Q: What is the target?

A: A bacterial antibiotic biosynthesis monooxygenase, or possibly one domain of it.

Q: Here is its sequence: MVIVVFGTKMRADADLEDYARHSQRMRELVQQIPGFISIKGFVGEDGEEISIARFDSESAVKAWRSHPEHLLTQRRAREIFYASYWVQVCHTVRDYEWGLDTGRVNRFAASRDSG

And the starting binder, an antibody Fv: VH: EVQLVQSGPELKKPGASVKVSCKASGYDISISSLNWVRQAPGQGLEWMGWILALIGEITYADDFKGRFVFSLDTSVSTAYLQISSLKAEDTAVYYCERVFEGSNWGQGTLVTVSS VL: DIQVTQSPSSLSASVGDRVTITCITSTDEDVWLNWYQQKPGKVPKLLISGATNLQPGVPSRFSGSGSGTDFTLTISSLQPEDVATYYCLQLHSHPFTFGQGTKVEIK

Predicted structure:
Amino acid sequence: MVIVVFGTKMRADADLEDYARHSQRMRELVQQIPGFISIKGFVGEDGEEISIARFDSESAVKAWRSHPEHLLTQRRAREIFYASYWVQVCHTVRDYEWGLDTGRVNRFAASRDSG
Amino acid sequence: EVQLVQSGPELKKPGASVKVSCKASGYDISISSLNWVRQAPGQGLEWMGWILALIGEITYADDFKGRFVFSLDTSVSTAYLQISSLKAEDTAVYYCERVFEGSNWGQGTLVTVSS
Amino acid sequence: DIQVTQSPSSLSASVGDRVTITCITSTDEDVWLNWYQQKPGKVPKLLISGATNLQPGVPSRFSGSGSGTDFTLTISSLQPEDVATYYCLQLHSHPFTFGQGTKVEIK
Repeated sequence: MVIVVFGTKMRADADLEDYARHSQRMRELVQQIPGFISIKGFVGEDGEEISIARFDSESAVKAWRSHPEHLLTQRRAREIFYASYWVQVCHTVRDYEWGLDTGRVNRFAASRDSG
Repeated sequence: EVQLVQSGPELKKPGASVKVSCKASGYDISISSLNWVRQAPGQGLEWMGWILALIGEITYADDFKGRFVFSLDTSVSTAYLQISSLKAEDTAVYYCERVFEGSNWGQGTLVTVSS
Repeated sequence: DIQVTQSPSSLSASVGDRVTITCITSTDEDVWLNWYQQKPGKVPKLLISGATNLQPGVPSRFSGSGSGTDFTLTISSLQPEDVATYYCLQLHSHPFTFGQGTKVEIK
């Protein structure tokens, strides 16, 4: 599994309603990528926004990175929305959850690395 | 249901103008991308350009810069292709296409230019 | 501009045959590539988006793959209703470009 962590800080003059429209479009398009798993956004106490996107493979991340609307929207965001941003692309090495009712459950098999 | 309904066929003389409409329903045309595609009789598909309404960008392929103008009227959910100074070689079927969301094509508009 | 070379320009095959159509791009960068089917007298239809994403309602005998500059549409077992012209479209950089088309016929 490949995880993309994307952190942004907005310009003081950014139109946040317009940004929300752009973000919603991107969330709709990424659903079209084969191997896309999930995306979730967070807002920090300092106003930094972080999104965590999960893909089943590096090829799925490449497909999303090459998507023409995504590329143009990122360019637009650099011009009028972002003061700064950072990106980390990570491989999952361990993945489980614990629930009060379920106990520990492994959510991810390491079989993609079994070569 | 997503639909793209184009205006009917046009018969024009060289030097005239034509305006092809593409009315969208079932989605928000103001946030989606829309391709224009030409197919001359007996020929293959040719990308003319697109509108990416969300970021306000219109792009034309080189052969379509000048006499071909794309526009969008979001109040009536309609895209337009206007061709000025029509030439015989403009005789073709013109398609609009919604891209990246399960591709929807208009039914095509035949424009015939004859002296 | 990115050039797209589609081959073959036409082919004739029997029902049940495996059919392969290729598009080769002039760039070594990651390319978003769509495959379209146009049946005689019909509007084009998207089969495969982003090289590999089979569209809803498209039969599972259709598949797409890509490796660097080489992209392939495969029909694993050709059916009579697959008689059509097939096009690829590269959506990597402007201007986007269609392949020349592959006309598929039944022997």

Where is the site?

A: On a mostly helical surface spanning roughly target R21 to P34 and K62 to R76. Binder residues carry HC or LC for heavy or light chain, numbered sequentially along each; unlabelled residues are the target's. Every structure and binding effect here is computed, not measured. Each variant is compared with the template, the best design so far.

Q: Is E to R at HC position 101 expected to increase affinity?

A: No; a large decrease is expected. HC E101, in CDR-H3, forms a salt bridge with R25 and touches L29, though it lies near the like-charged E28. With arginine, no reliable pose emerges, perhaps because R25 repels it.

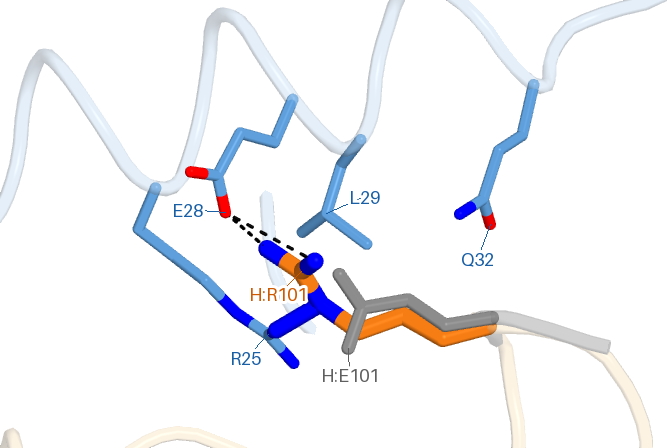
E to R at HC position 101 near R25, E28, L29 and Q32, with the old side chain gray, the new orange and target residues blue. Throughout, dashed lines are the polar contacts of just the one model drawn; the text follows the consensus of the predictions, so the two can differ.

Q: E to P at HC position 101: keep or toss?

A: Keep; predicted binding improves greatly, making this the template. Proline gives up the salt bridge and rests against Q32, while HC F100 gains a backbone hydrogen bond to R25. Removing the charge beside E28 and stiffening the loop may outweigh the losses, which include HC W50 against E69 and LC D30 against K62.

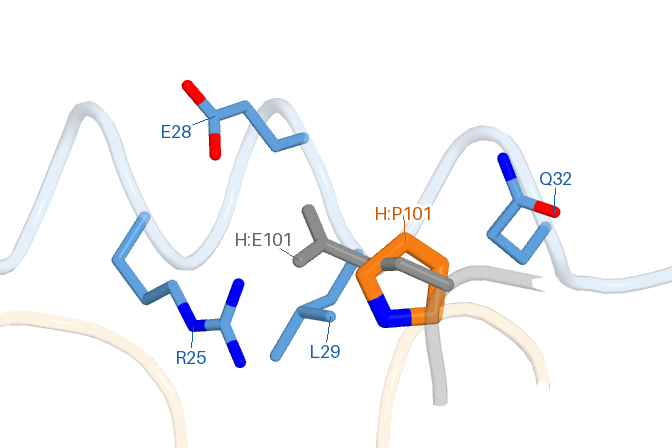
E to P at HC position 101, with R25, E28, L29 and Q32.

Q: Take HC edits S to E at position 33, L to D at 52 and I to E at 55. Does this variant hold on more tightly?

A: Seemingly not; its modelled grip loosens greatly. In the template, HC S33 hydrogen-bonds to E69, HC L52 touches it, and HC I55 meets L72. The variant sits differently, with all three acids pairing with R65, and HC E33 also with R75. Repulsion from E69 may force that shift, so new salt bridges need not mean progress.

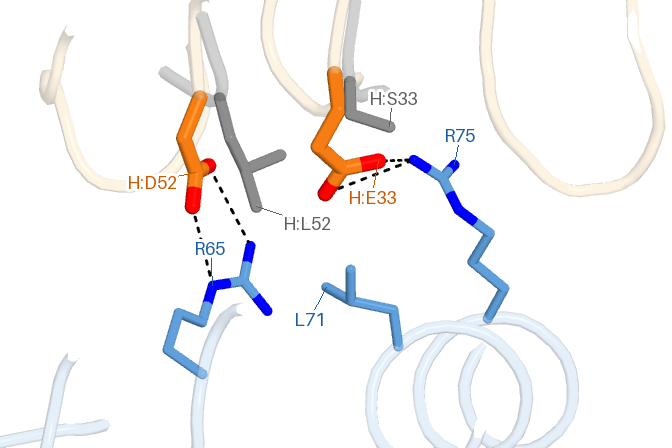
S to E at HC position 33 and L to D at 52, with the old binder overlaid on the new pose near R65, L71 and R75.

Q: Do G to M at HC position 102 and H to F at LC position 94 weaken binding?

A: No, they are predicted to strengthen it, and both enter the template. LC H94 only grazes L72, whereas phenylalanine packs against it, a natural nonpolar pairing. HC P101 also gains contact with L29, and LC D30 regains K62. HC position 102 has no lasting target contact either way, but an indirect contribution remains possible.

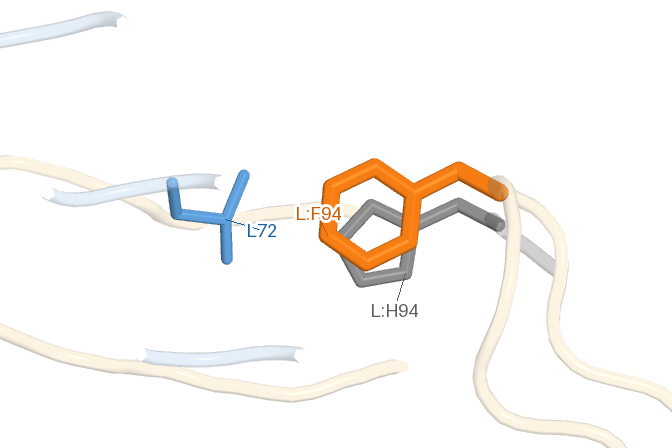
H to F at LC position 94, with L72.

Q: Are HC edits S to I at position 32, S to R at 33 and F to Y at 100 predicted to strengthen or weaken binding?

A: To weaken it sharply, leaving no dependable pose. In the template, HC S32 only skims the target, but HC S33 hydrogen-bonds to E69 and HC F100 lies against H67, P68 and E69. A long arginine or an added hydroxyl could crowd this patch; no single edit can be blamed.

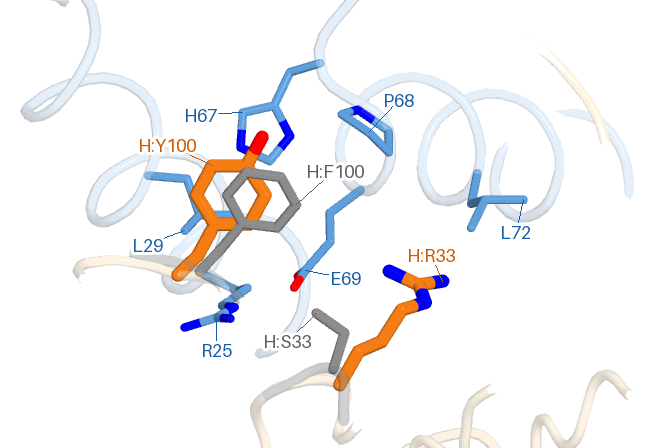
F to Y at HC position 100 and S to R at 33, overlaid on the template's pose near R25, H67, P68 and E69.

Q: Should S to T at HC position 33, with I to N at HC position 55, increase affinity?

A: No; a decrease is expected. Threonine retains a hydrogen bond to E69 but loses serine's backbone bond and packing there. Asparagine keeps contact with R76 and hydrogen-bonds to H22, but gives up isoleucine's nonpolar contact with L72. Either loss could matter.

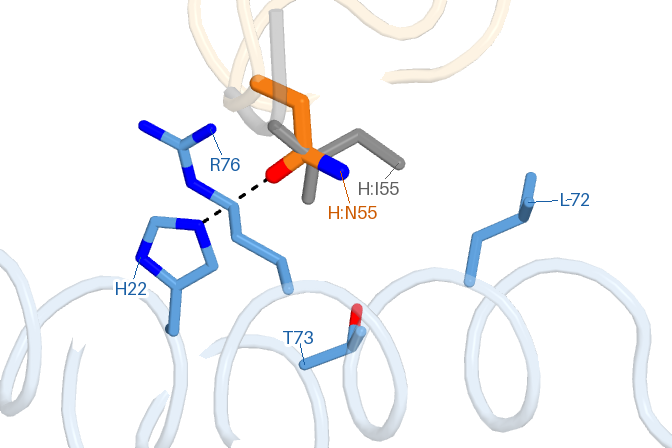
I to N at HC position 55, with H22, L72, T73 and R76.

Q: I to E at HC position 31 and S to K at HC position 33: keep or toss?

A: Toss; predicted binding is much worse. HC I31 makes a backbone hydrogen bond to R25, and HC S33 holds E69. Although the new charges look complementary to those partners, the variant finds no convincing pose. Lysine may be too long for the space serine occupies.

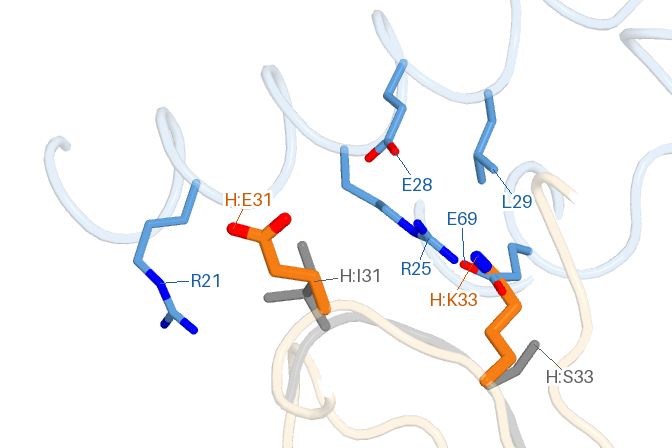
S to K at HC position 33 and I to E at 31, overlaid on the template's pose near R21, R25, E28 and E69.

Q: With HC edits S to G at position 32, L to M at 34 and L to F at 52, is the hold tighter?

A: In the prediction, yes, and all three join the template. HC L52 touches only E69, while the larger phenylalanine also reaches L72, a plausible source of the gain. HC G32 grazes R25 and E69 as serine does, and HC position 34 stays without steady contact. HC I31 loses its backbone bond to R25.

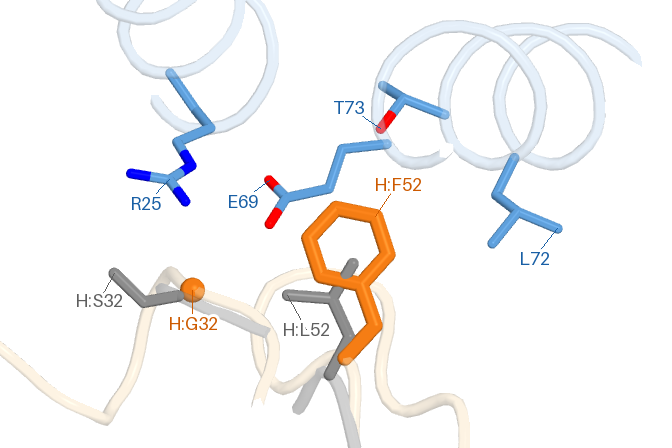
L to F at HC position 52 and S to G at 32, with R25, E69, L72 and T73.

Q: Do F to Q at HC position 100 and W to Q at LC position 32 weaken binding?

A: Yes, predicted binding falls steeply, with no trustworthy pose. Both aromatic residues cover H67 and P68, and LC W32 also meets I33. Flexible, polar glutamines probably cannot replace those broad surfaces.

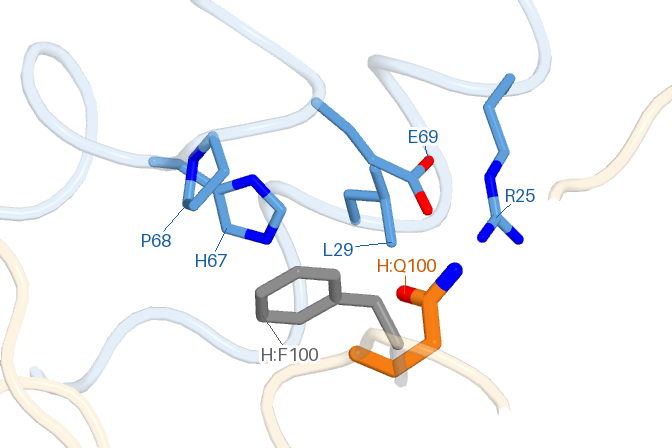
F to Q at HC position 100, overlaid on the template's pose near R25, H67, P68 and E69.

Q: Is F to P at HC position 100 predicted to strengthen or weaken binding?

A: To weaken it greatly. Proline makes a backbone hydrogen bond to H67, but the bond to R25 disappears, along with the ring's packing against H67, P68 and E69. HC F52 also loses L72, and HC P101 loses L29. This lone edit suggests that the phenylalanine anchors the interface.

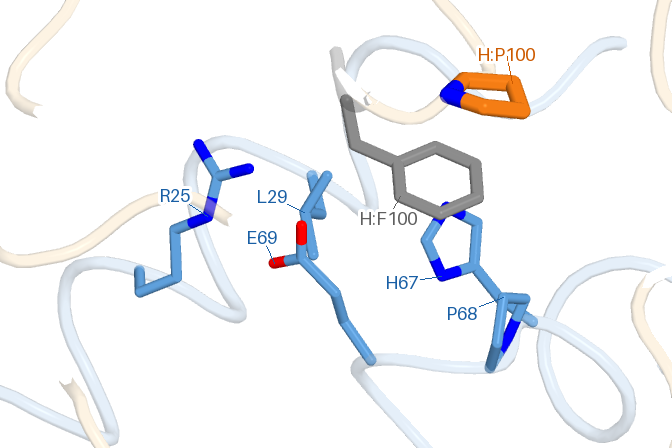
F to P at HC position 100, with R25, L29, H67, P68 and E69.

Q: Are P to E at HC position 101 and F to L at LC position 94 expected to raise affinity?

A: No; a large drop is expected. Glutamate restores the R25 salt bridge but again sits near E28, and HC F100 loses its backbone bond to R25. Leucine scarcely reaches L72. The result fits the earlier preference for proline, though both edits may contribute.

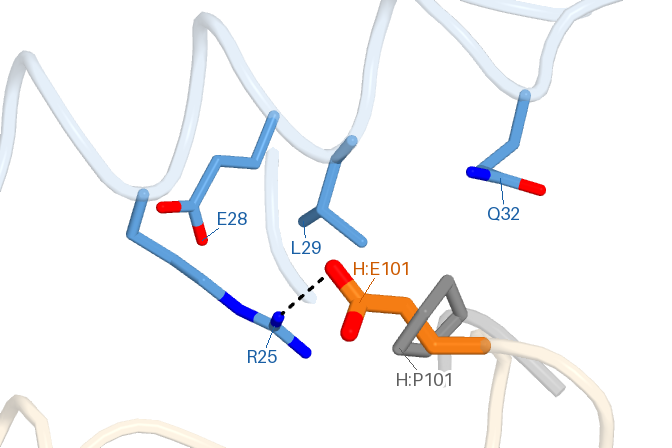
P to E at HC position 101, with R25, E28, L29 and Q32.

Q: P to V at HC position 101 and L to F at LC position 91: keep or toss?

A: Toss; computed binding worsens greatly. Valine touches E28 instead of L29 and Q32, and the HC F100 bond to R25 goes again, suggesting that proline helps shape the loop. LC position 91 contacts P68 with either side chain, although the added bulk could also hurt.

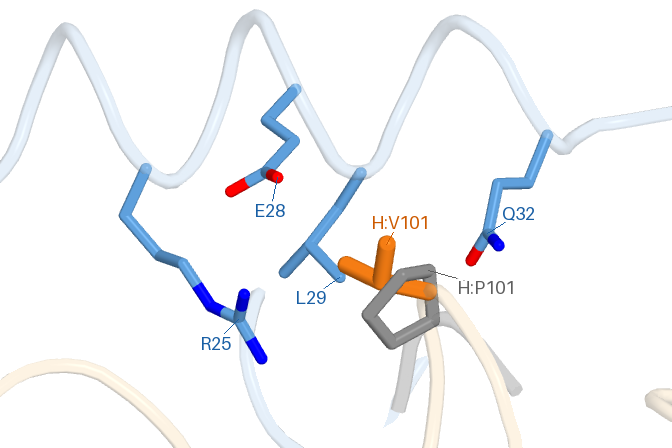
P to V at HC position 101, with R25, E28, L29 and Q32.

Q: Does a variant with F to W at HC position 100, D to N at LC position 30 and L to F at LC position 91 hold on more tightly?

A: Seemingly not; its predicted grip is far looser. Tryptophan keeps phenylalanine's contacts and adds a hydrogen bond to H67, LC N30 adds one to the K62 backbone, and LC F91 still meets P68. HC P101 loses L29, but the contacts hardly explain so large a drop.

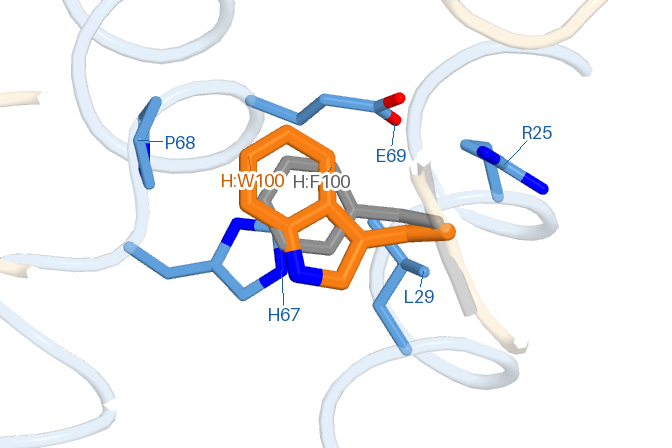
F to W at HC position 100, with R25, L29, H67, P68 and E69.

Q: Does G to S at HC position 32 weaken binding?

A: No, predicted binding looks about the same, and the template keeps glycine. Both residues only brush R25 and E69. HC I31 regains its bond to R25 and HC I55 reaches T73, without evident benefit. The earlier gain therefore probably comes from HC F52, HC M34 or both.

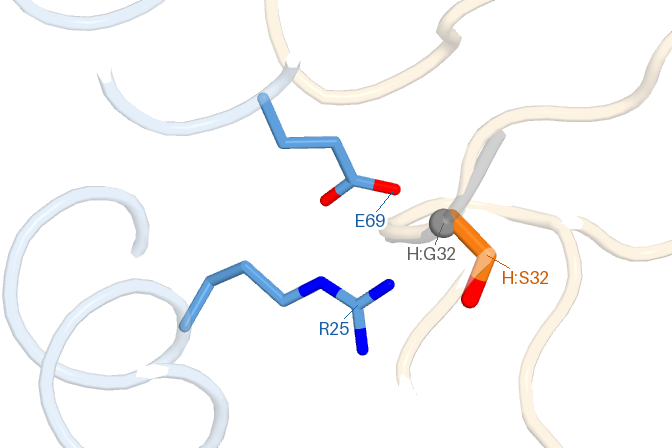
G to S at HC position 32, with R25 and E69.

Q: Is L to F at HC position 54 predicted to strengthen or weaken binding?

A: To weaken it. Both side chains lie against R21, H22 and R25, but with phenylalanine, HC F100 loses its bond to R25 and HC P101 loses L29. The larger ring may disturb the fit along that helix.

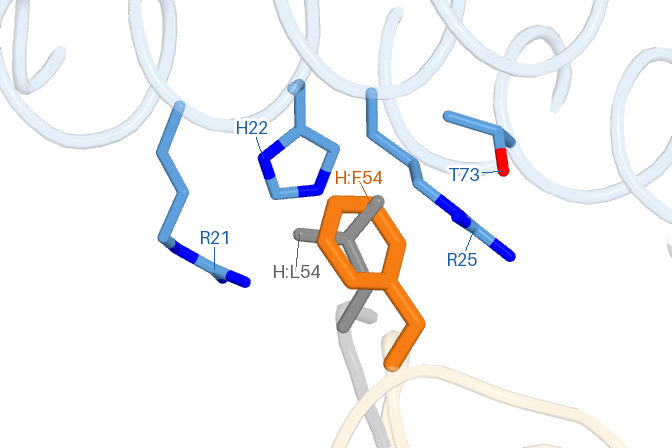
L to F at HC position 54, with R21, H22, R25 and T73.

Q: Which design comes out best overall?

A: The one carrying HC G32, HC M34, HC F52, HC P101, HC M102 and LC F94. It is predicted to bind far better than the start, with a confidently modelled interface. Its sequence is: VH: EVQLVQSGPELKKPGASVKVSCKASGYDISIGSMNWVRQAPGQGLEWMGWIFALIGEITYADDFKGRFVFSLDTSVSTAYLQISSLKAEDTAVYYCERVFPMSNWGQGTLVTVSS VL: DIQVTQSPSSLSASVGDRVTITCITSTDEDVWLNWYQQKPGKVPKLLISGATNLQPGVPSRFSGSGSGTDFTLTISSLQPEDVATYYCLQLHSFPFTFGQGTKVEIK

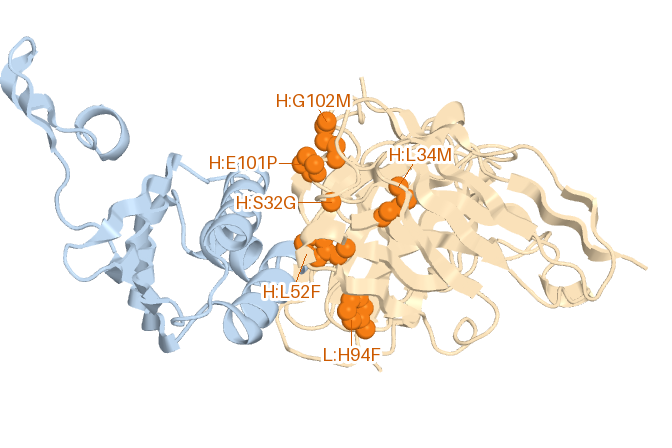
The whole final complex, with the target pale blue, the binder pale orange and side chains that differ from the start as orange spheres.

Q: What does this target want from a binder?

A: The predictions favor aromatic cover over H67 and P68 from HC F100 and LC W32, with HC P101 against L29 and Q32. They favor a small hydrogen-bonding serine at HC position 33 for E69, nonpolar side chains around L72 from HC W50, HC F52, HC I55 and LC F94, and leucine over phenylalanine at HC position 54.

They disfavor either charge at HC position 101 and loss of the ring at HC position 100. On evidence from combined edits only, they also discourage enlarging HC S33, HC F100 or LC L91, and clustering acids near E69. Although the site is rich in charges, the predictions reward close fit more than added salt bridges.